Mutating a minibinder against ribosomal RNA small subunit methyltransferase J

The target is ribosomal RNA small subunit methyltransferase J.

Target sequence: MPSPSSHTELPDSSSLRHILAVAHSPLAEPGVARTLATELGLDWLGVVAPKQVRDYGLLLFMDEHGLALQQTGKGAPGPVRAEFVSGKMGYRREHGGGAGQLVARAVGMQKTRAPLQVLDATAGLGQDAFVLASLGCQMTLFERNPIIHALLADGLYRASLNEACAPIVARMTLHSGNSLDWMNQAGPEAVDVVYLDPMFPHRDKSALVKKEMQVFRQVVGDDDDASQLLEAALGCARYRVVVKRPRKAPAIAGPEPAARVEGKSSRYDIYPIRALPA

Starting binder sequence: MSKREEFKELYEEYVWFVEEYVRVFEAFVRTFKKFKKAVEELLNGPLSEERREYLKVAIQVLMEVLEGNAEQLEIRAKFMVELIKEMKEALKEM

Co-folded model of the target and the binder:
């Protein structure tokens, strides 16, 4: 289950305290949310209905479905949470090359028999890491933002209670703290593959997500260290670095990727270091 | 469900697979162009040992991606054939 570790980064609380508070629904236990409010230095509102809240535009909100980031007020979009247990897709679309197969191809899983040790240096809400773990990878995840980290930890906890997901979560270890520092200190060949998914600033300016992006950006901040992450990853990975990008976005500044696995909306740039063993 | 509704659902799946086939094929062409360039550099240029070793690893990764693309084209084509067979049966019964 999730708990703060000795490696938790403190939040940048001065700007967030004006827009973000912590609360819960009457249908959920407050426990973890109350602890998070204290650890993150955020106001604790107790029981609220998010549509009724006016003093804060955003809540770290615990309900019967888990911890979420929830905009307040009438007409607000639905909550954002890390979710691994549900989700249905047609069998043919899954077997016809769904998103999970793209990341597995980029990492090189079909080219080696041994489970890969993979570092997800920018875990976010954990979807690609969960896919890789479901396919057998041993996953180390870093998420530096303590709010996103809390969402991810909660999602992994809920998945660990599900019979089908528990073995997958057992292959995943979530850390707080700065992956850039870890990679720089770990030295060469510390992991088999490093996976990067820098979420900002290369989001497309879509009217559909414009409002949600502004709110999420206030929580995450401006992530300007993608080139530093790539450089550190290249110094740390044994076989390759894989970077997820929007399909049309330029590559991260620095060395050029050798190859790409392309999906409909995203792609994976591959930076080879050494051939994967057979 | 009516045979008309069944045919419509099969048709929509078929359209999806055709569109995905085209997308994968376009990605295959882009990867093949990179592969061809890298192989020609390895075979034809004077190269430092460092560049030679890099190209060998890069070409291995490009071959992985090409193989994956070819497999994905095969999978999509297989489902397109299956969906046409199902659509033919549904059409007969409309």
């Amino acid at each position: 289950m999730p708990s703060p570790s000795s490696h938790t980064e403190l939040p940048d609380s001065s700007s967030l305290r004006h827009i973000l508070a912590v609360a819960h629904s009457p249908l959920a236990e407050p426990g973890v949310a109350r602890t998070l409010a204290t650890e993150l230095g955020l106001d604790w509102l107790g029981v609220v209905a998010p549509k009724q809240v006016r003093d804060y535009g955003l809540l770290l909100f615990m309900d019967e479905h888990g911890l979420a980031l929830q905009q307040t007020g009438k007409g607000a979009p639905g909550p954002v949470r890390a979710e691994f247990v549900s989700g249905k897709m047609g069998y043919r679309r899954e077997h016809g090359g769904g998103a999970g197969q793209l990341v597995a191809r980029a990492v090189g899983m079909q080219k080696t028999r041994a489970p890969l040790q993979v570092l997800d240096a920018t875990a976010g809400l954990g979807q690609d890491a969960f896919v890789l773990a479901s396919l057998g990878c041993q996953m180390t995840l870093f998420e530096r933002n303590p709010i996103i980290h809390a969402l991810l930890a909660d999602g992994l906890y809920r998945a660990s209670l599900n019979e089908a997901c528990a073995p997958i979560v057992a292959r995943m270890t979530l850390h707080s703290g700065n992956s850039l520092d870890w990679m720089n200190q770990a030295g060469p060949e510390a992991v088999d593959v490093v996976y990067l998914d820098p979420m900002f600033p290369h989001r497309d300016k879509s009217a559909l997500v414009k409002k949600e992006m502004q709110v999420f950006r206030q929580v995450v901040g401006d992530d300007d260290d993608a080139s530093q992450l790539l450089e550190a990853a290249l110094g740390c990975a044994r076989y390759r670095v894989v970077v997820k990008r929007p399909r049309k976005a330029p590559a991260i500044a620095g060395p050029e990727p050798a190859a790409r696995v392309e999906g409909k909306s995203s792609r994976y740039d591959i930076y080879p270091i050494r051939a994967l063993p057979a | 469900m009516s045979k008309r509704e069944e045919f419509k659902e099969l048709y929509e799946e078929y359209v999806w697979f055709v569109e995905e086939y085209v997308r994968v094929f376009e990605a295959f062409v882009r990867t093949f162009k990179k592969f061809k360039k890298a192989v020609e550099e390895l075979l034809n240029g004077p190269l430092s040992e460092e560049r030679r070793e890099y190209l060998k690893v890069a070409i291995q990764v490009l071959m992985e991606v090409l193989e994956g693309n070819a497999e994905q084209l095969e999978i999509r084509a297989k489902f397109m054939v299956e969906l046409i067979k199902e659509m033919k049966e549904a059409l007969k019964e409309m």

All structures and binding outcomes described here are computed predictions, not measurements.

The first mutant changes glutamate 20 to arginine in the binder's first helix, and it is predicted to bind far worse than the starting design. Glu20 only grazes target Lys264, and the mutant cannot be placed reliably on the target. Turning a negative charge positive beside a lysine may cause repulsion. The starting design remains the current lead.

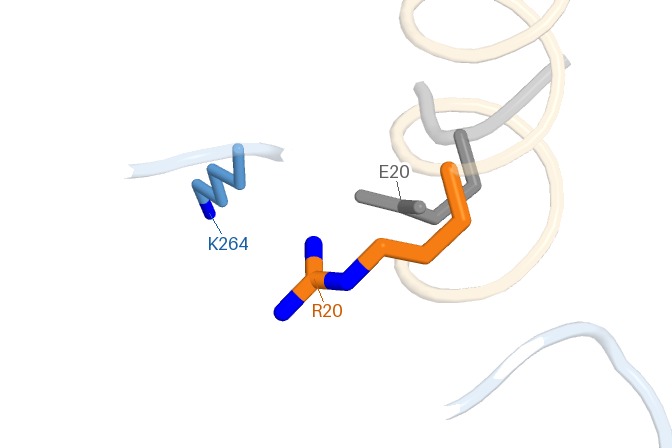
Glutamate 20 (gray, old) to arginine (orange, new) near Lys264 (blue, target), with the mutant overlaid on the earlier pose. These views use one predicted model apiece and draw its polar contacts as dashes; the text counts only contacts that most of the models share.

Changing glutamine 60 to aspartate, in the second helix, makes the modelled interaction stronger. Gln60 has only a marginal contact with target Ala275, whereas Asp60 forms a salt bridge with target Lys111. The new charge pair apparently outweighs the loss of binder Glu67's bridge to that lysine, Phe17's packing against target Arg92 and Arg76's hydrogen bond to target Gly96. This mutant becomes the current lead.

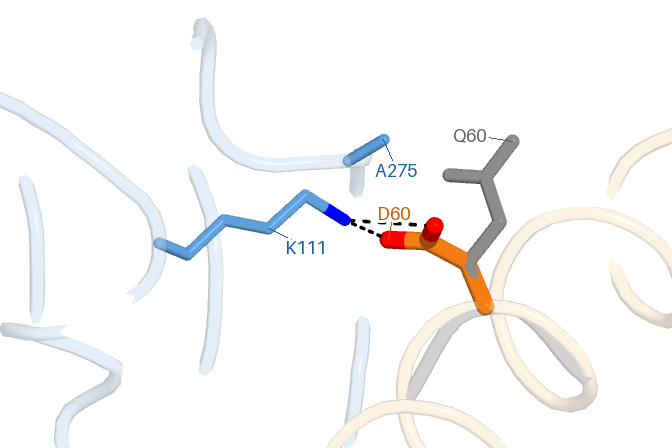
Glutamine 60 to aspartate, with target Lys111 and Ala275.

A mutant combining arginine 23 to tyrosine, alanine 27 to threonine and valine 61 to leucine is predicted to bind far worse. In the lead's first helix, Arg23 hydrogen-bonds to the backbone of target Glu262 and lies along Gly263 and Lys264, while Ala27 rests against Glu262. In the second, Val61 sits against target Ile270 and Pro272. Lost hydrogen bonding or crowding against these strands could be responsible, but no dependable complex emerges and the causes cannot be separated.

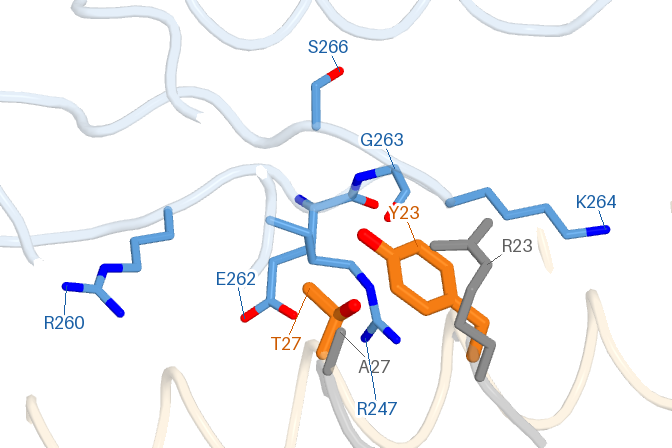
Arginine 23 to tyrosine and alanine 27 to threonine, overlaid on the earlier pose near target Glu262, Gly263 and Lys264.

With glutamate 20 to histidine, alanine 58 to isoleucine and aspartate 60 to glycine, the modelled interaction gets much weaker. His20 brushes target Lys264 as glutamate does, and Ile58 packs more fully than alanine against target Ala258 and Pro272. Gly60, however, gives up the bridge to target Lys111, and binder Arg23 loses its hold on the target's Glu262 backbone and Gly263. These losses, perhaps compounded by glycine's tendency to loosen helices, seem to outweigh the added packing.

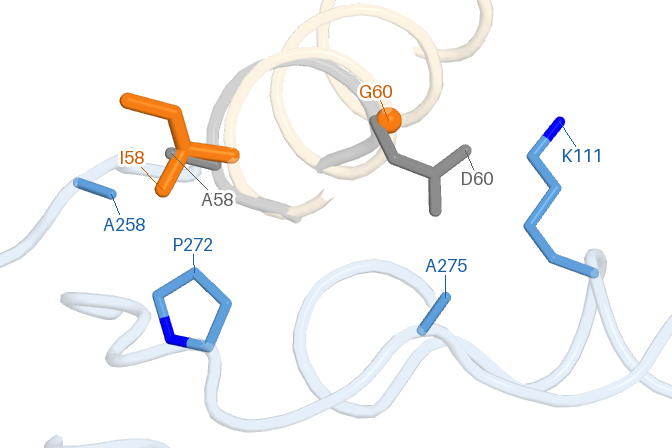
Alanine 58 to isoleucine and aspartate 60 to glycine, with target Lys111, Ala258, Pro272 and Ala275.

Together, threonine 31 to leucine, tyrosine 54 to glutamate and valine 57 to phenylalanine are expected to hurt greatly. In the lead, Thr31 just reaches target Arg260, Tyr54 skims target Glu256, Ala258 and Pro272, and Val57 nestles against target Pro272, Ile273 and Arg274. The mutant's placement is uncertain. Glu54 might repel Glu256, or the phenylalanine ring might be too bulky, but neither effect is isolated.

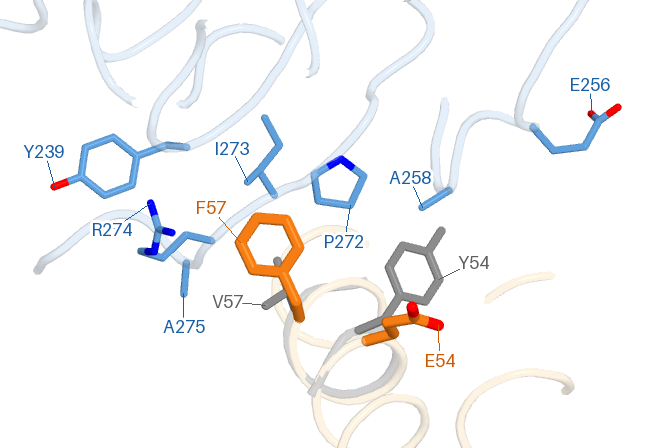
Valine 57 to phenylalanine and tyrosine 54 to glutamate, overlaid on the earlier pose near target Glu256, Pro272 and Arg274.

Mutating alanine 27 to proline, valine 61 to isoleucine and valine 65 to isoleucine makes the modelled interaction far weaker. The original side chains all lie against target strands: Ala27 on Glu262, Val61 on Ile270 and Pro272, and Val65 on Val261. The mutant has no trustworthy bound arrangement. Proline may disrupt the first helix, and the larger isoleucines may spoil a close fit.

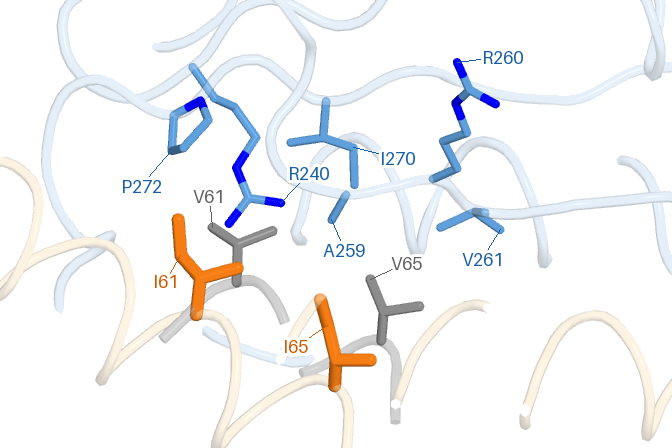
Valines 61 and 65 to isoleucine, overlaid on the earlier pose near target Val261, Ile270 and Pro272.

The mutation of tryptophan 16 to tyrosine leaves predicted binding about the same. In the current lead, this first-helix tryptophan makes only glancing contact with target Lys264, and tyrosine makes no lasting contact, so there seems little to lose. The mutation is not kept.

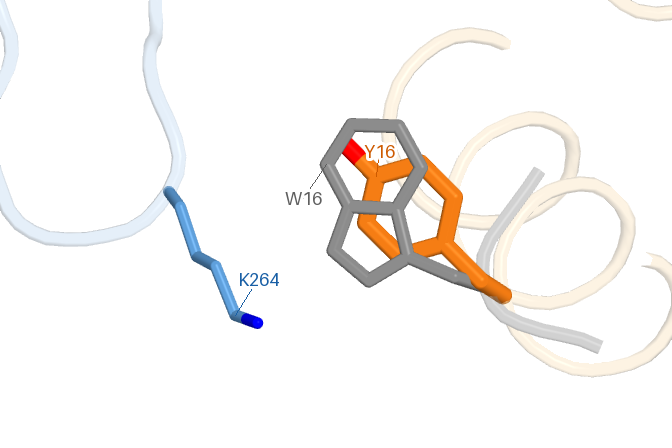
Tryptophan 16 to tyrosine, with target Lys264.

Changing arginine 76 to glutamine in the second helix is expected neither to help nor to hurt. Arg76 has no stable partner in the lead, while Gln76 lies against target Gly96 and hydrogen-bonds to its backbone. Binder Glu13 also gains a salt bridge with target Arg93. The added contacts bring no clear benefit, and the lead is unchanged.

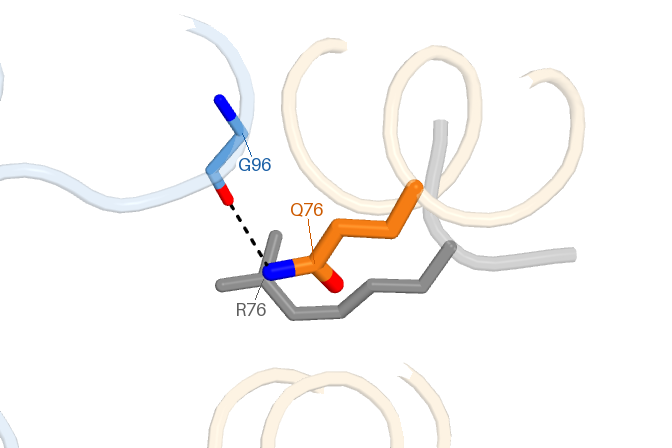
Arginine 76 to glutamine, with target Gly96.

With valine 57 to leucine, the modelled interaction holds roughly steady. The longer side chain retains valine's contacts with target Pro272, Ile273 and Arg274 and extends to Ala275. Binder Glu64 and Glu71 gain bridges to target Lys111 and Arg105, respectively, and Val65 meets target Arg260. Leucine appears to fit, but it is not adopted here.

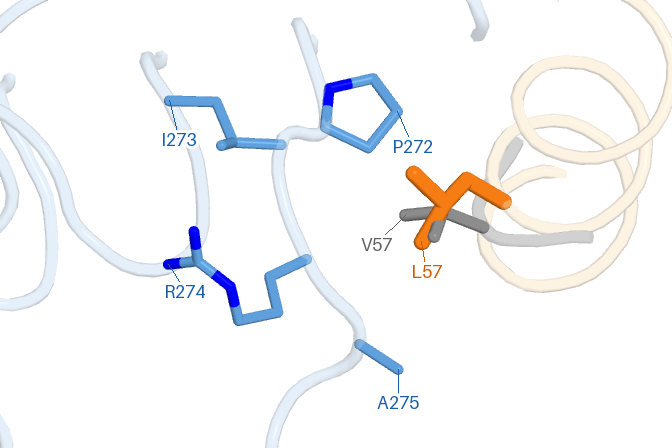
Valine 57 to leucine, with target Pro272, Ile273, Arg274 and Ala275.

A mutant changing tyrosine 54 to arginine is predicted to bind far worse. The second-helix tyrosine's light contacts with target Glu256, Ala258 and Pro272 disappear, and arginine finds no steady partner, although binder Phe17, Phe79 and Glu82 gain contacts with target Arg92. The contacts do not explain so large a loss. An uncharged ring may matter here, which would also fit the earlier mutant carrying Glu54.

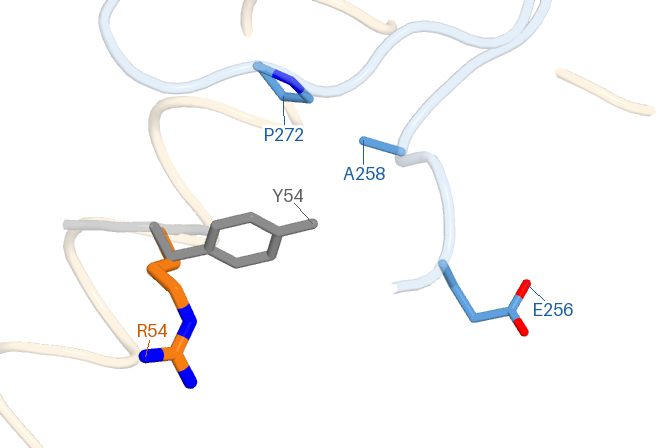
Tyrosine 54 to arginine, with target Glu256, Ala258 and Pro272.

Combining valine 57 to leucine, leucine 62 to isoleucine and arginine 76 to glutamine gives a mutant predicted to bind better. Leu57 again spans target Pro272 to Ala275, and Gln76 again bonds to the backbone of target Gly96. Ile62 trades leucine's packing against target Ala259 for faint contact with Ala258 and Ala259. Elsewhere, binder Phe17 settles against target Arg92 and Arg93, and Phe79 against Arg92. The mutations at 57 and 76 are each neutral alone and the one at 62 is untested alone, so the credit belongs to the combination. All three pass into the current lead, joining Asp60.

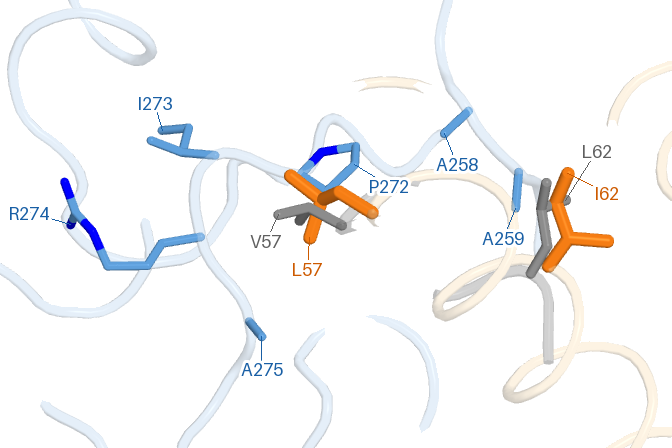
Valine 57 to leucine and leucine 62 to isoleucine, with target Ala258, Ala259 and Pro272 through Ala275.

Mutating isoleucine 75 to threonine makes little difference to predicted binding. Both side chains only skirt target His95 and Gly96, which suggests that this second-helix position is peripheral enough to accept a smaller, polar residue. The lead keeps isoleucine.

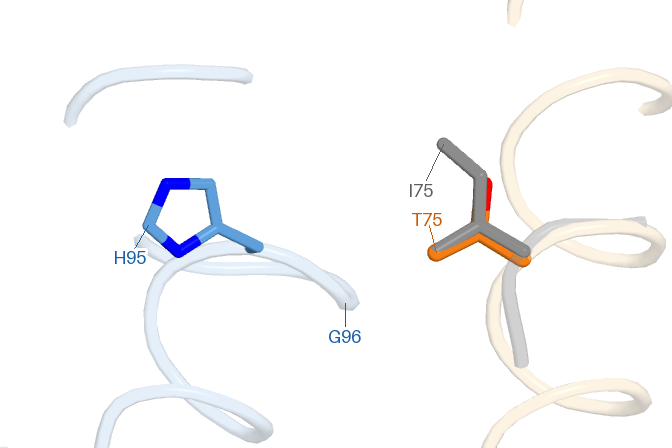
Isoleucine 75 to threonine, with target His95 and Gly96.

Changing glutamine 72 to methionine, also in the second helix, is expected to hurt badly. The glutamine amide hydrogen-bonds to target Arg105, whereas methionine merely leans against it. The binder shifts, and although its Val65 backbone picks up a hydrogen bond to Arg105, Trp16 leaves target Arg93 and Phe17 leaves both Arg92 and Arg93. The amide probably helps hold the binder in register.

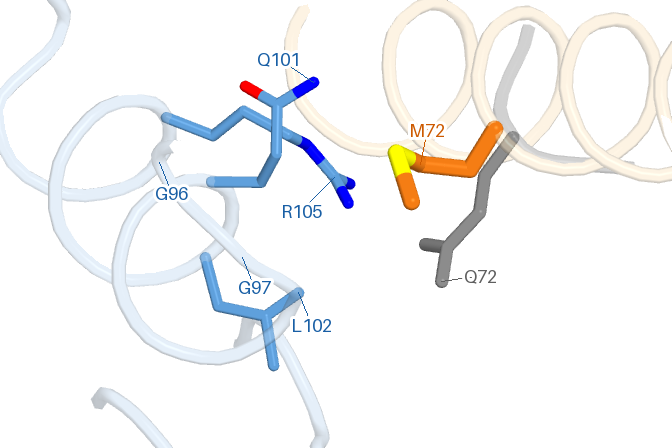
Glutamine 72 to methionine, with target Gly96, Gly97, Gln101, Leu102 and Arg105.

When tryptophan 16 to tyrosine is tried in the current lead, the modelled interaction is essentially unchanged. Trp16 now rests against target Arg93, and Tyr16 does the same. Either aromatic ring seems to offer a suitable flat surface for the arginine, and tryptophan stays.

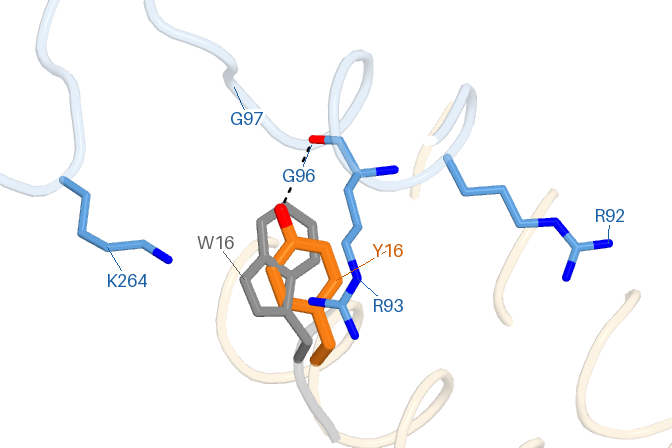
Tryptophan 16 to tyrosine, with target Arg92, Arg93, Gly96, Gly97 and Lys264.

A mutant with tryptophan 16 to tyrosine, glutamate 19 to aspartate and glutamine 72 to methionine is predicted to bind far worse. In the lead, Trp16 meets target Arg93, Glu19 has no regular target partner, and Gln72 bonds to target Arg105. The mutant's own contacts cannot be assigned reliably. Met72 is the likeliest cause, since it is damaging alone while Tyr16 is neutral, though Asp19 may contribute.

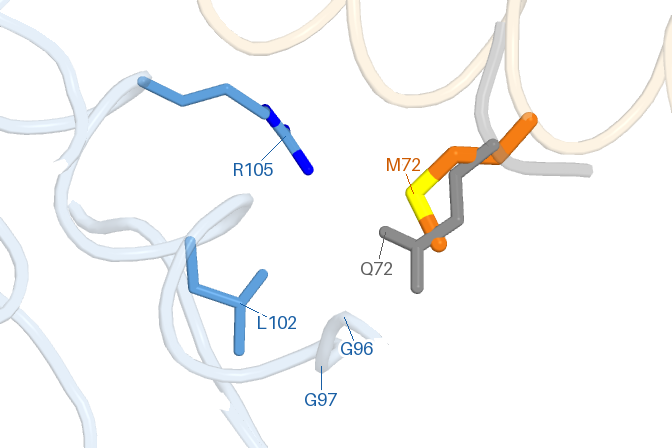
Glutamine 72 to methionine in the triple mutant, with target Gly96, Gly97, Leu102 and Arg105.

The best design overall carries valine 57 to leucine, glutamine 60 to aspartate, leucine 62 to isoleucine and arginine 76 to glutamine. It is predicted to bind far better than the starting design, and its interface is modelled with confidence.

Final binder sequence: MSKREEFKELYEEYVWFVEEYVRVFEAFVRTFKKFKKAVEELLNGPLSEERREYLKLAIDVIMEVLEGNAEQLEIQAKFMVELIKEMKEALKEM

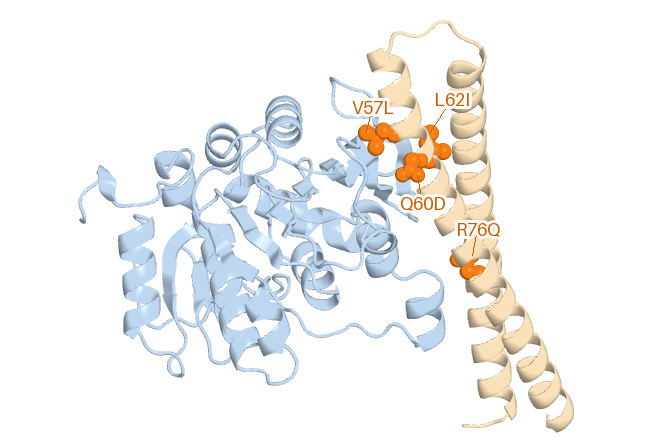
The whole final complex, with the target pale blue, the binder pale orange and the side chains that differ from the start as orange spheres.

For this target, the predictions favor a binder that meets basic side chains with acidic ones: Asp60 for target Lys111, Glu64 for Arg240, Glu13 for Arg93, and Glu82 and Glu86 for Arg92. They also favor aromatic rings at binder positions 16, 17 and 79, against the target helix running from Tyr91 to Gly96. The amides of binder Asn69 and Gln72 hydrogen-bond to target Arg105, and that of Gln76 to the Gly96 backbone.

Along the target's strands and adjoining loops, the favored design uses modestly sized nonpolar residues: Ala27 against target Glu262, Leu57 along Pro272 to Ala275, Val61 against Ile270 and Pro272, and Val65 against Val261. Binder Arg23 bonds to the target backbone at Glu262 and Gly263, and Arg30 pairs with the charge of Glu262.

The predictions argue against arginine at binder positions 20 or 54, even though the original residues hardly contact the target, and against methionine in place of the amide at 72. Proline or glycine within the helices, and extra bulk at 27, 61 or 65, also look risky, although that evidence comes only from combined mutations.